# Side-chain choices for a minibinder against dTDP-4-dehydrorhamnose 3,5-epimerase

How can a helical binder cover a surface that mixes oily side chains, charged groups and exposed backbone? Burying nonpolar atoms is generally favorable, but polar groups that lose their water need new partners. This site on bacterial dTDP-4-dehydrorhamnose 3,5-epimerase poses that problem across several strands and loops.

Target sequence: MLRFNFVQTSLAGLVLVQRNAIEDDRGFLSRFYCGDEFRSVGLDKPIAQINHTLTRKKGAVRGLHFQNTPHAETKLVSCLKGEIWDVAIDLRRESPTFLKWHAEILSAKNCSSLLIPEGFAHGFQALTEDCELIYLHTAAYHPDAEGALNVTDPQLSLEWPLPIGDLSVRDQDHAFLNNSNFRGIFL

The binder has 68 residues and meets the target with two helices.

Starting binder: MSLEAYVAYAERKDMKFLRLEIAARDAGDEESALRFFDLKEKWHAKHTEAGQRLRRYIEALANGETPQ

This is the structural model for those sequences.
């Protein structure tokens, strides 16, 4: 029995994951990860960290974050409560889709996750109050490798569903691409 | 209309109906929210399919092949 349906997106390696929960009158089991099944879609490194987060305010935006080589990471982003607009931006230096983005709705109700390969930036907007996410990461947090893009960068042309809210000072202050020497992630 | 232009068009339609769905739910208009949700799902699928076609086209050109 397959617990996942993997849907390829317009960006190579970025995969929408639809979880097939098993349900009966006692409850349900929704598998978030299976090493064997996820290997087929490019997640073949060990999980290094799992994080559970709460974002309280509807409209809150977080991102756009990544880690540089040699600490690049694959992420599996899942929503446990509420609903988010989850977005990934292709930052792979040689990619034909460099700086293109793709977004998916992730919610407790739709049982969807986004598998984000190395070389992508990630962010999201909370579409409800009290959004809870679970992240599986193939690399530990390394502050010296941390990078980010500005959520309002004109070169990205992101179409946030709601007005941008509750953005941290750090995320407000990221340089725009045209004022930096950033040329993508070398993998 | 070129494939690239259609991808952008489908993206705009997808986002339009997402925003209308959210606004209808905020207003307590569940009938409209459901209708806009259905339209958003339709255009999201069209956008995804068109984007996958564009990706394959670009990959074929990079490999020196005749794109579909």
């Amino acid at each position: 029995m397959l617990r996942f349906n993997f849907v390829q997106t317009s960006l190579a390696g970025l995969v929408l994951v639809q979880r097939n929960a098993i349900e009966d009158d006692r409850g349900f089991l929704s598998r978030f990860y299976c090493g064997d099944e996820f290997r087929s879609v490019g997640l073949d490194k060990p999980i290094a960290q799992i994080n559970h987060t709460l974002t309280r305010k509807k409209g809150a935006v977080r991102g756009l974050h990544f880690q540089n080589t040699p600490h690049a990471e694959t992420k599996l982003v899942s929503c446990l409560k509420g609903e988010i607009w989850d977005v990934a931006i292709d930052l792979r230096r040689e990619s034909p889709t460099f700086l293109k983005w793709h977004a998916e709705i992730l919610s407790a109700k739709n049982c969807s996750s986004l598998l984000i390969p190395e070389g992508f930036a990630h962010g999201f907007q909370a579409l409800t109050e009290d959004c809870e996410l679970i992240y599986l990461h193939t690399a530990a947090y390394h502050p010296d490798a941390e990078g980010a893009l500005n959520v309002t960068d004109p070169q990205l042309s992101l179409e946030w569903p709601l007005p941008i809210g509750d953005l941290s000072v750090r995320d407000q202050d990221h340089a725009f691409l045209n004022n930096s020497n950033f040329r993508g992630i070398f993998l | 209309m070129s494939l690239e232009a259609y991808v952008a068009y489908a993206e705009r339609k997808d986002m339009k109906f997402l925003r209308l769905e959210i606004a209808a739910r905020d207003a307590g208009d569940e009938e409209s929210a459901l209708r806009f949700f259905d339209l958003k799902e339709k255009w999201h699928a069209k956008h995804t399919e068109a984007g996958q076609r564009l990706r394959r086209y670009i990959e074929a050109l990079a490999n020196g092949e005749t794109p579909q």

Every structure and effect on binding here is a computed prediction, not a measurement. Each variant is made from and compared with the reference, the best design so far, initially the starting binder. Edits always name binder residues.

## Variant 1: p.Thr48His and p.Arg55Thr

On helix 2, Thr48 grazes target Gln8. Binder Arg55 hydrogen-bonds to the backbone of target Thr9 and Ser10 and rests against Leu11 and Ala12. Do these edits reduce predicted binding?

Result: No, it roughly holds, and the reference stays. His48 lies against target Thr9, Leu16, His102 and Glu104, hydrogen-bonding to the last, while Thr55 keeps a backbone bond to target Ser10. Gains at one position may offset losses at the other.

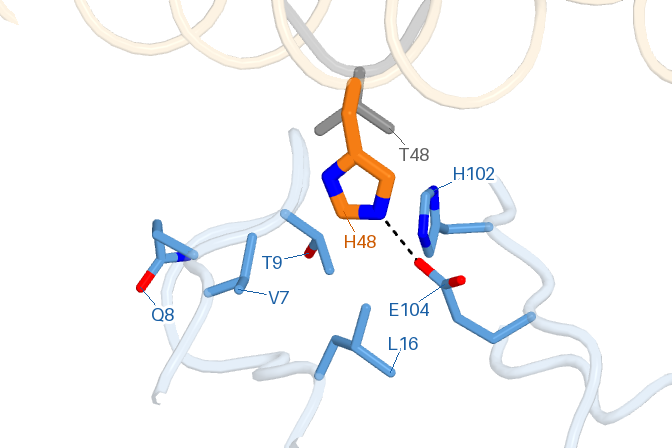
The p.Thr48His edit, old side chain gray and new orange, with target residues including His102 and Glu104 in blue. Throughout, dashed lines are the polar contacts of just the one model drawn; some don't hold up in repeat predictions, and the text doesn't count them.

## Variant 2: p.Leu18Met and p.Arg55Gln

Leu18, on helix 1, nestles against target Ile105 and Pro161; binder Arg55 engages the target's Thr9–Ala12 stretch. Is modelled binding gained or reduced with these edits?

Result: Greatly reduced, with no reliable placement of the binder. Flexible methionine may fit less snugly, or glutamine may not reach the backbone; their effects cannot be separated.

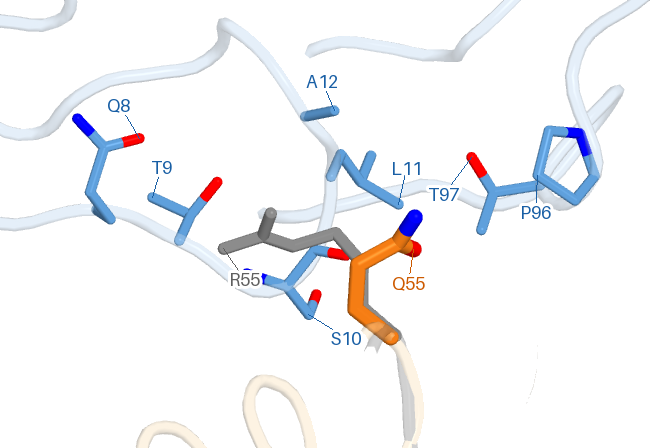
The p.Arg55Gln edit, overlaid on the reference pose near target Thr9 and Ser10.

## Variant 3: p.Gly51His and p.Arg55Glu

Gly51, on helix 2, just brushes target Ser10, whose backbone bonds to binder Arg55. Do these changes make a weaker predicted binder?

Result: Yes, far weaker, and its position is uncertain. Histidine may crowd the loop, and glutamate cannot donate arginine's hydrogen bonds.

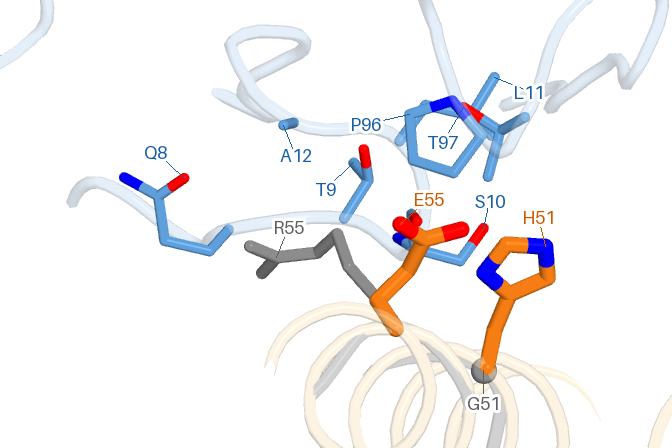
The p.Gly51His and p.Arg55Glu edits, overlaid on the reference pose near target Ser10 and Ala12.

## Variant 4: p.Ile22Val

Ile22, on helix 1, sits against target Leu127 and Leu162. Does the valine variant hold the target more tightly in the model?

Result: Seemingly not; its predicted grip loosens sharply, and no clear binding arrangement emerges. Valine is only one carbon smaller, suggesting that this nonpolar patch needs to be well filled.

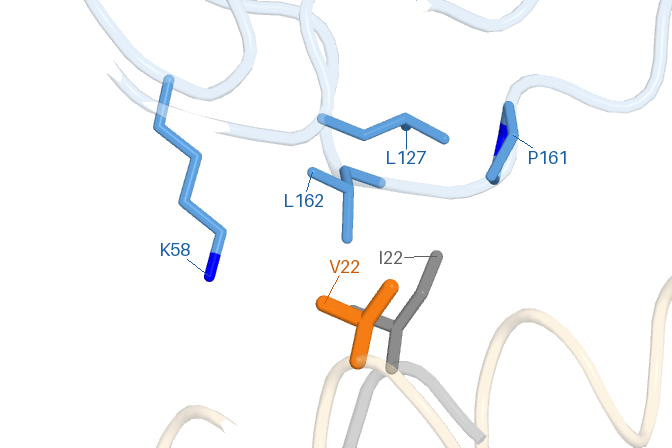
The p.Ile22Val edit beside target Leu127 and Leu162.

## Variant 5: p.Asp26Val and p.Gly51Gln

Asp26, on helix 1, forms a salt bridge with target Lys58, and binder Gly51 skims target Ser10. Were the binder to carry both edits, how would it fare?

Result: Likely far worse than the reference, with no dependable docking predicted. Valine removes a charge pair and glutamine adds bulk near the loop; either could be responsible.

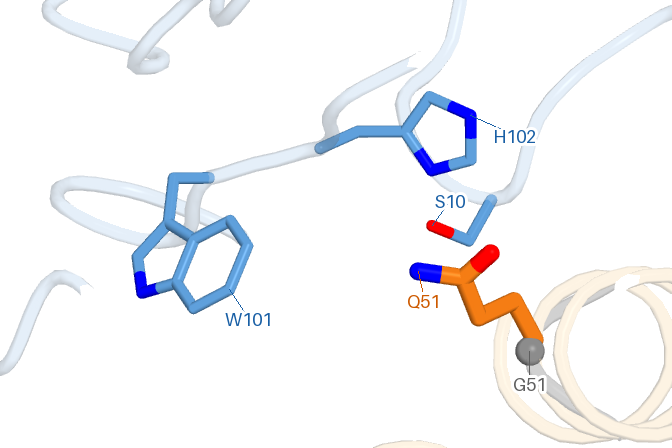
The p.Gly51Gln edit, overlaid on the reference pose near target Ser10, Trp101 and His102.

## Variant 6: p.Gly51Ile

Here only Gly51 changes, at its light contact with target Ser10. Is the design a worse predicted binder with isoleucine there?

Result: Yes, much worse, and it cannot be placed with confidence. Helix 2 probably passes too close to the target to admit a large side chain, consistent with the histidine and glutamine variants.

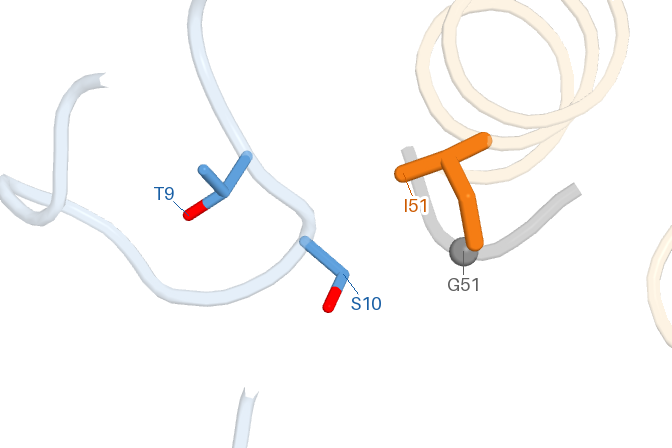
The p.Gly51Ile edit beside target Thr9 and Ser10.

## Variant 7: p.Arg19Glu and p.His44Lys

Arg19, on helix 1, forms a salt bridge with target Glu159 and hydrogen-bonds to the target backbone at Trp160 and Pro161. Binder His44, on helix 2, hydrogen-bonds to target Glu104. Do the edits reduce computed binding?

Result: Yes, severely, leaving the complex ill-defined. Glu19 would plausibly repel target Glu159, though Lys44 may contribute too.

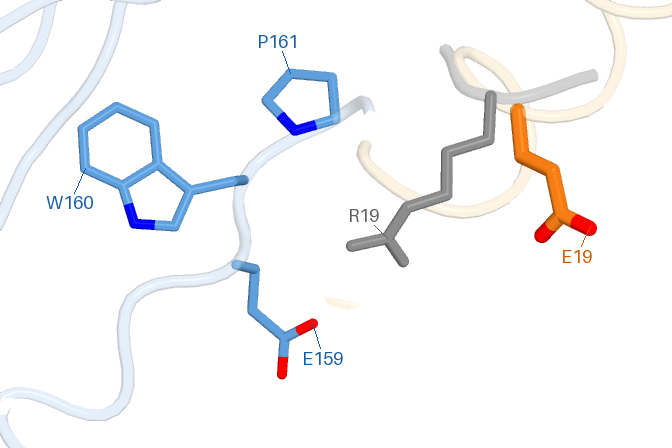
The p.Arg19Glu edit, overlaid on the reference pose near target Glu159, Trp160 and Pro161.

## Variant 8: p.Met15Tyr and p.Gln52His

Met15, on helix 1, contacts target Trp85, Glu159 and Pro161. Binder Gln52, on helix 2, hydrogen-bonds to the backbone of target Gln8. Is predicted binding gained or reduced?

Result: Much reduced, without a trustworthy bound structure. Tyrosine's rigid ring may not fit where methionine bends, and histidine may miss the backbone bond.

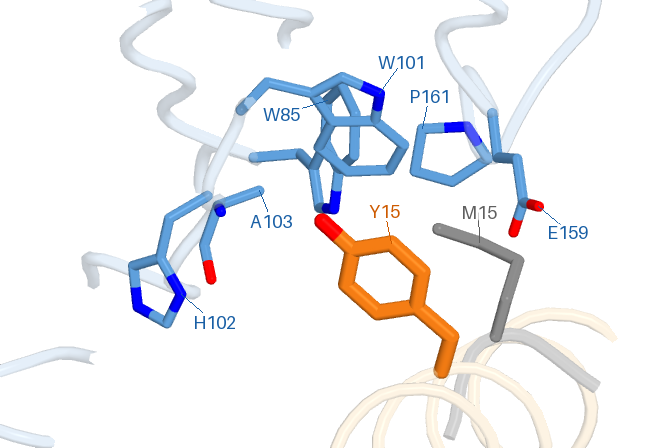
The p.Met15Tyr edit among target Trp85, Trp101 and Glu159.

## Variant 9: p.Leu18Arg and p.Thr48Ser

Leu18 meets target Ile105 and Pro161, while binder Thr48 scarcely reaches target Gln8. Would you expect these changes to make a weaker binder?

Result: Yes, far weaker in the prediction, with no settled orientation. A charge pressed against nonpolar residues is a likely cause, although serine is not tested separately.

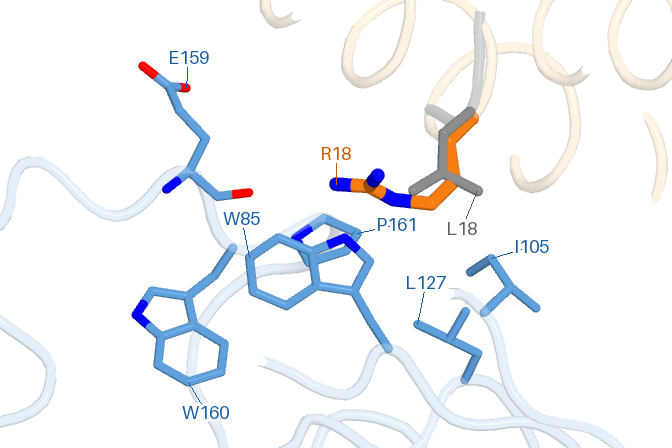
The p.Leu18Arg edit, overlaid on the reference pose near target Ile105 and Pro161.

## Variant 10: p.Met15Ile

Isoleucine replaces the methionine lying across target Trp85, Glu159 and Pro161. Does this variant hold on more tightly?

Result: Seemingly yes; predicted binding improves, and this becomes the reference. Ile15 rests on target Glu159, and binder Arg55 gains contact with target Gln8. The contacts alone do not explain the gain; perhaps a compact, less flexible side chain seats the helix better.

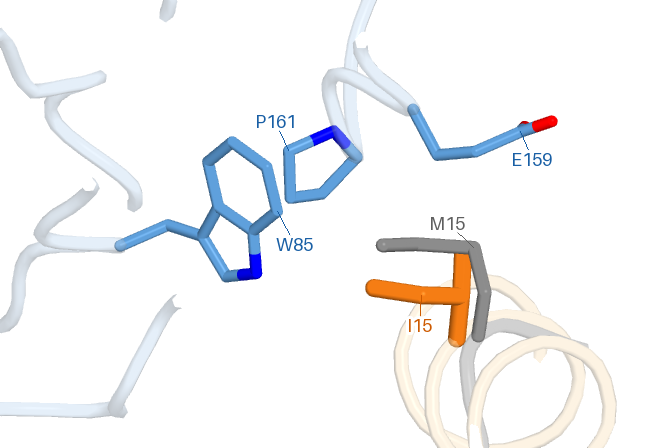
The p.Met15Ile edit beside target Trp85, Glu159 and Pro161.

## Variant 11: p.Tyr9Trp and p.Ile15Met

Tyr9, on helix 1, has no consistent target contact, and Ile15 touches target Glu159. Were the binder to carry these edits, how would it compare in the model?

Result: Likely worse than the reference, so Ile15 stays. Trp9 also finds no steady partner, while Met15 contacts target Trp85 and Pro161. Given variant 10, methionine's return probably explains the decline.

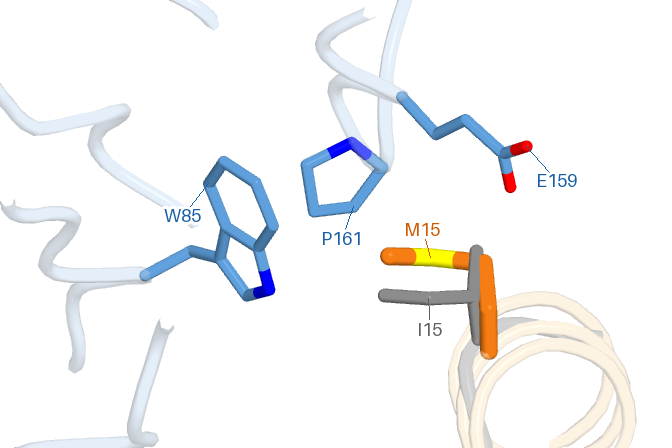
The p.Ile15Met edit beside target Trp85, Glu159 and Pro161.

## Variant 12: p.Arg19Tyr

Arg19 pairs with target Glu159, bonds to the target's Trp160 backbone and leans on its Pro161. Is this a worse predicted binder with tyrosine instead?

Result: Yes, far worse, with no convincing fit. Tyrosine cannot form the salt bridge, which suggests that arginine's charge and reach matter here.

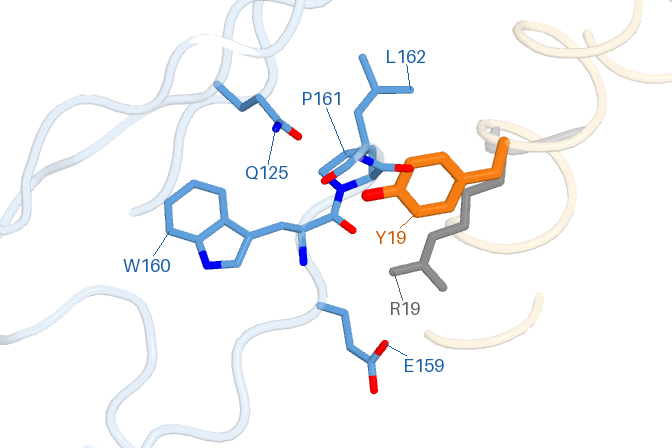
The p.Arg19Tyr edit, overlaid on the reference pose near target Glu159 and Trp160.

## Variant 13: p.Ile15Tyr

Ile15 lies against target Glu159. Does tyrosine in its place reduce modelled binding?

Result: Yes, heavily, and the binder's placement becomes unreliable. Unlike variant 8, this isolates the tyrosine, whose ring is probably too bulky for the space.

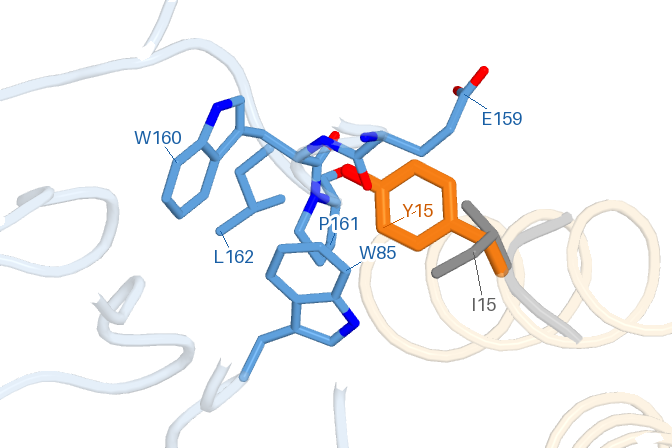
The p.Ile15Tyr edit, overlaid on the reference pose near target Trp85 and Glu159.

## Variant 14: p.Arg19Met and p.Gly51Thr

Arg19 engages the target's Glu159–Pro161 loop, and binder Gly51 grazes target Ser10. Is predicted binding gained or reduced?

Result: Reduced by a wide margin, with no well-defined complex. Methionine is long but uncharged, and threonine may crowd the target at Ser10. Both explanations fit earlier variants.

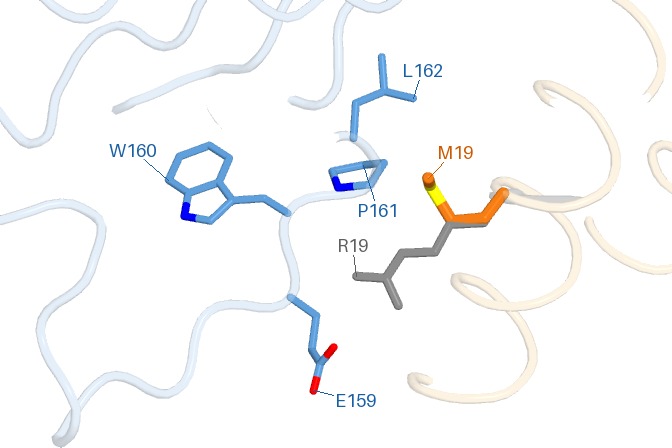
The p.Arg19Met edit, overlaid on the reference pose near target Glu159 and Pro161.

## Variant 15: p.Arg55Tyr and p.Ile58Lys

In this reference, Arg55 hydrogen-bonds to target Gln8 and touches Ser10. Binder Ile58, also on helix 2, rests on target Pro96. Do these changes make a weaker predicted binder?

Result: Not weaker; stronger, in fact, and both carry forward. Tyr55 lies against target Gln8 and Ala12, Lys58 only brushes target Pro96 and Thr97, and binder Gln52 gains contact with target Val7. The ring may cover this surface well, but neither edit is isolated.

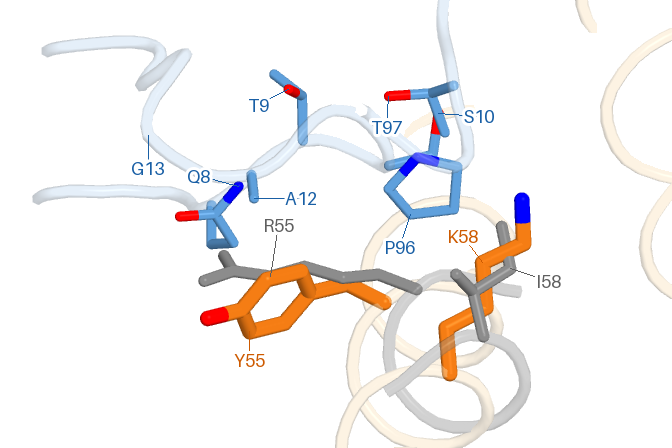
The p.Arg55Tyr and p.Ile58Lys edits near target Gln8, Ala12 and Pro96.

## Variant 16: p.Asp14Ile and p.Lys58Ile

Asp14, on helix 1, has no steady target partner, while Lys58 skims target Pro96 and Thr97. Does the variant with two isoleucines hold on more tightly?

Result: Seemingly yes; its predicted grip improves, making it the reference. Ile14 lightly touches target Ile105, Ile58 settles back onto target Pro96, and binder Tyr55 adds contact with target Ser10. Better nonpolar matching at either edited position could explain this.

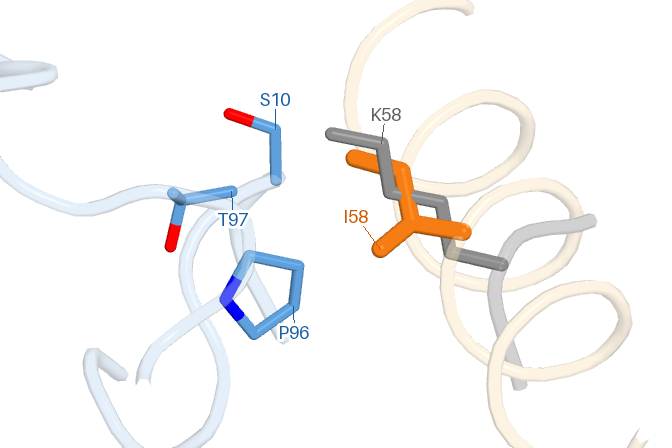
The p.Lys58Ile edit beside target Pro96 and Thr97.

## Variant 17: p.Glu11Phe and p.Thr48Trp

Glu11, on helix 1, leans on target Trp101, and binder Thr48 now grazes target Val7. Were the binder to carry both aromatic residues, how would it fare in the model?

Result: Likely far worse than the reference. Phe11 contacts target Trp85, Trp101 and Ala103. Binder Trp48 spreads over target Val7, Gln8, Thr9 and Leu16 and hydrogen-bonds to Glu104. Binder Leu18 and Gln52 also gain contacts, but binder Glu4 loses its salt bridge with target Lys100. That loss, or strain from the rings, may outweigh the added packing.

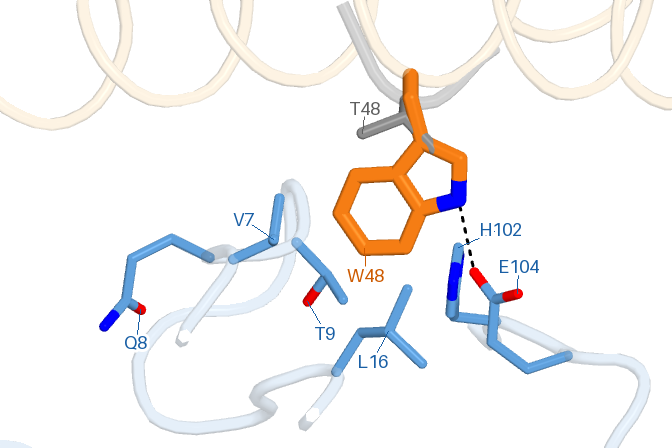
The p.Thr48Trp edit among target Val7, Leu16 and Glu104.

## What the target asks of a binder

The best design is variant 16, with a confidently modelled interface and far better predicted binding than the start. It carries p.Asp14Ile, p.Met15Ile and p.Arg55Tyr; position 58 returns to its original isoleucine.

Final binder: MSLEAYVAYAERKIIKFLRLEIAARDAGDEESALRFFDLKEKWHAKHTEAGQRLYRYIEALANGETPQ

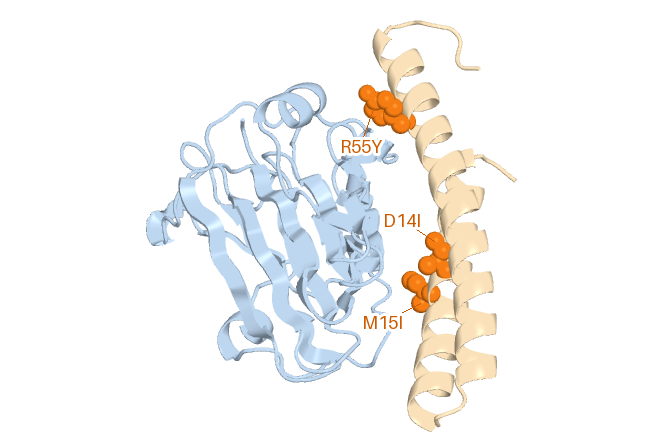
The final complex, target pale blue and binder pale orange, with side chains that differ from the start as orange spheres.

On helix 1, the predictions favor branched nonpolar side chains: Ile15, Leu18 and Ile22 cover the patch formed by target Trp85, Ile105, Leu127, Pro161 and Leu162, with binder Ile14 at its edge. They also favor positively charged Arg19 opposite target Glu159 and the adjoining backbone. Binder Glu4 and Asp26 pair with target Lys100 and Lys58, respectively, although neither is tested alone.

On helix 2, the favored design keeps His44 as a hydrogen-bond partner for target Glu104, tiny Gly51 beside target Ser10, aromatic Tyr55 over target Gln8, Ser10 and Ala12, and nonpolar Ile58 on target Pro96.

Single edits argue against tyrosine at binder positions 15 or 19, valine at 22 and bulk at 51. Paired edits, less decisively, discourage a charge at 18, an acid at 19, and large rings at 11 and 48 together, however much extra surface they touch.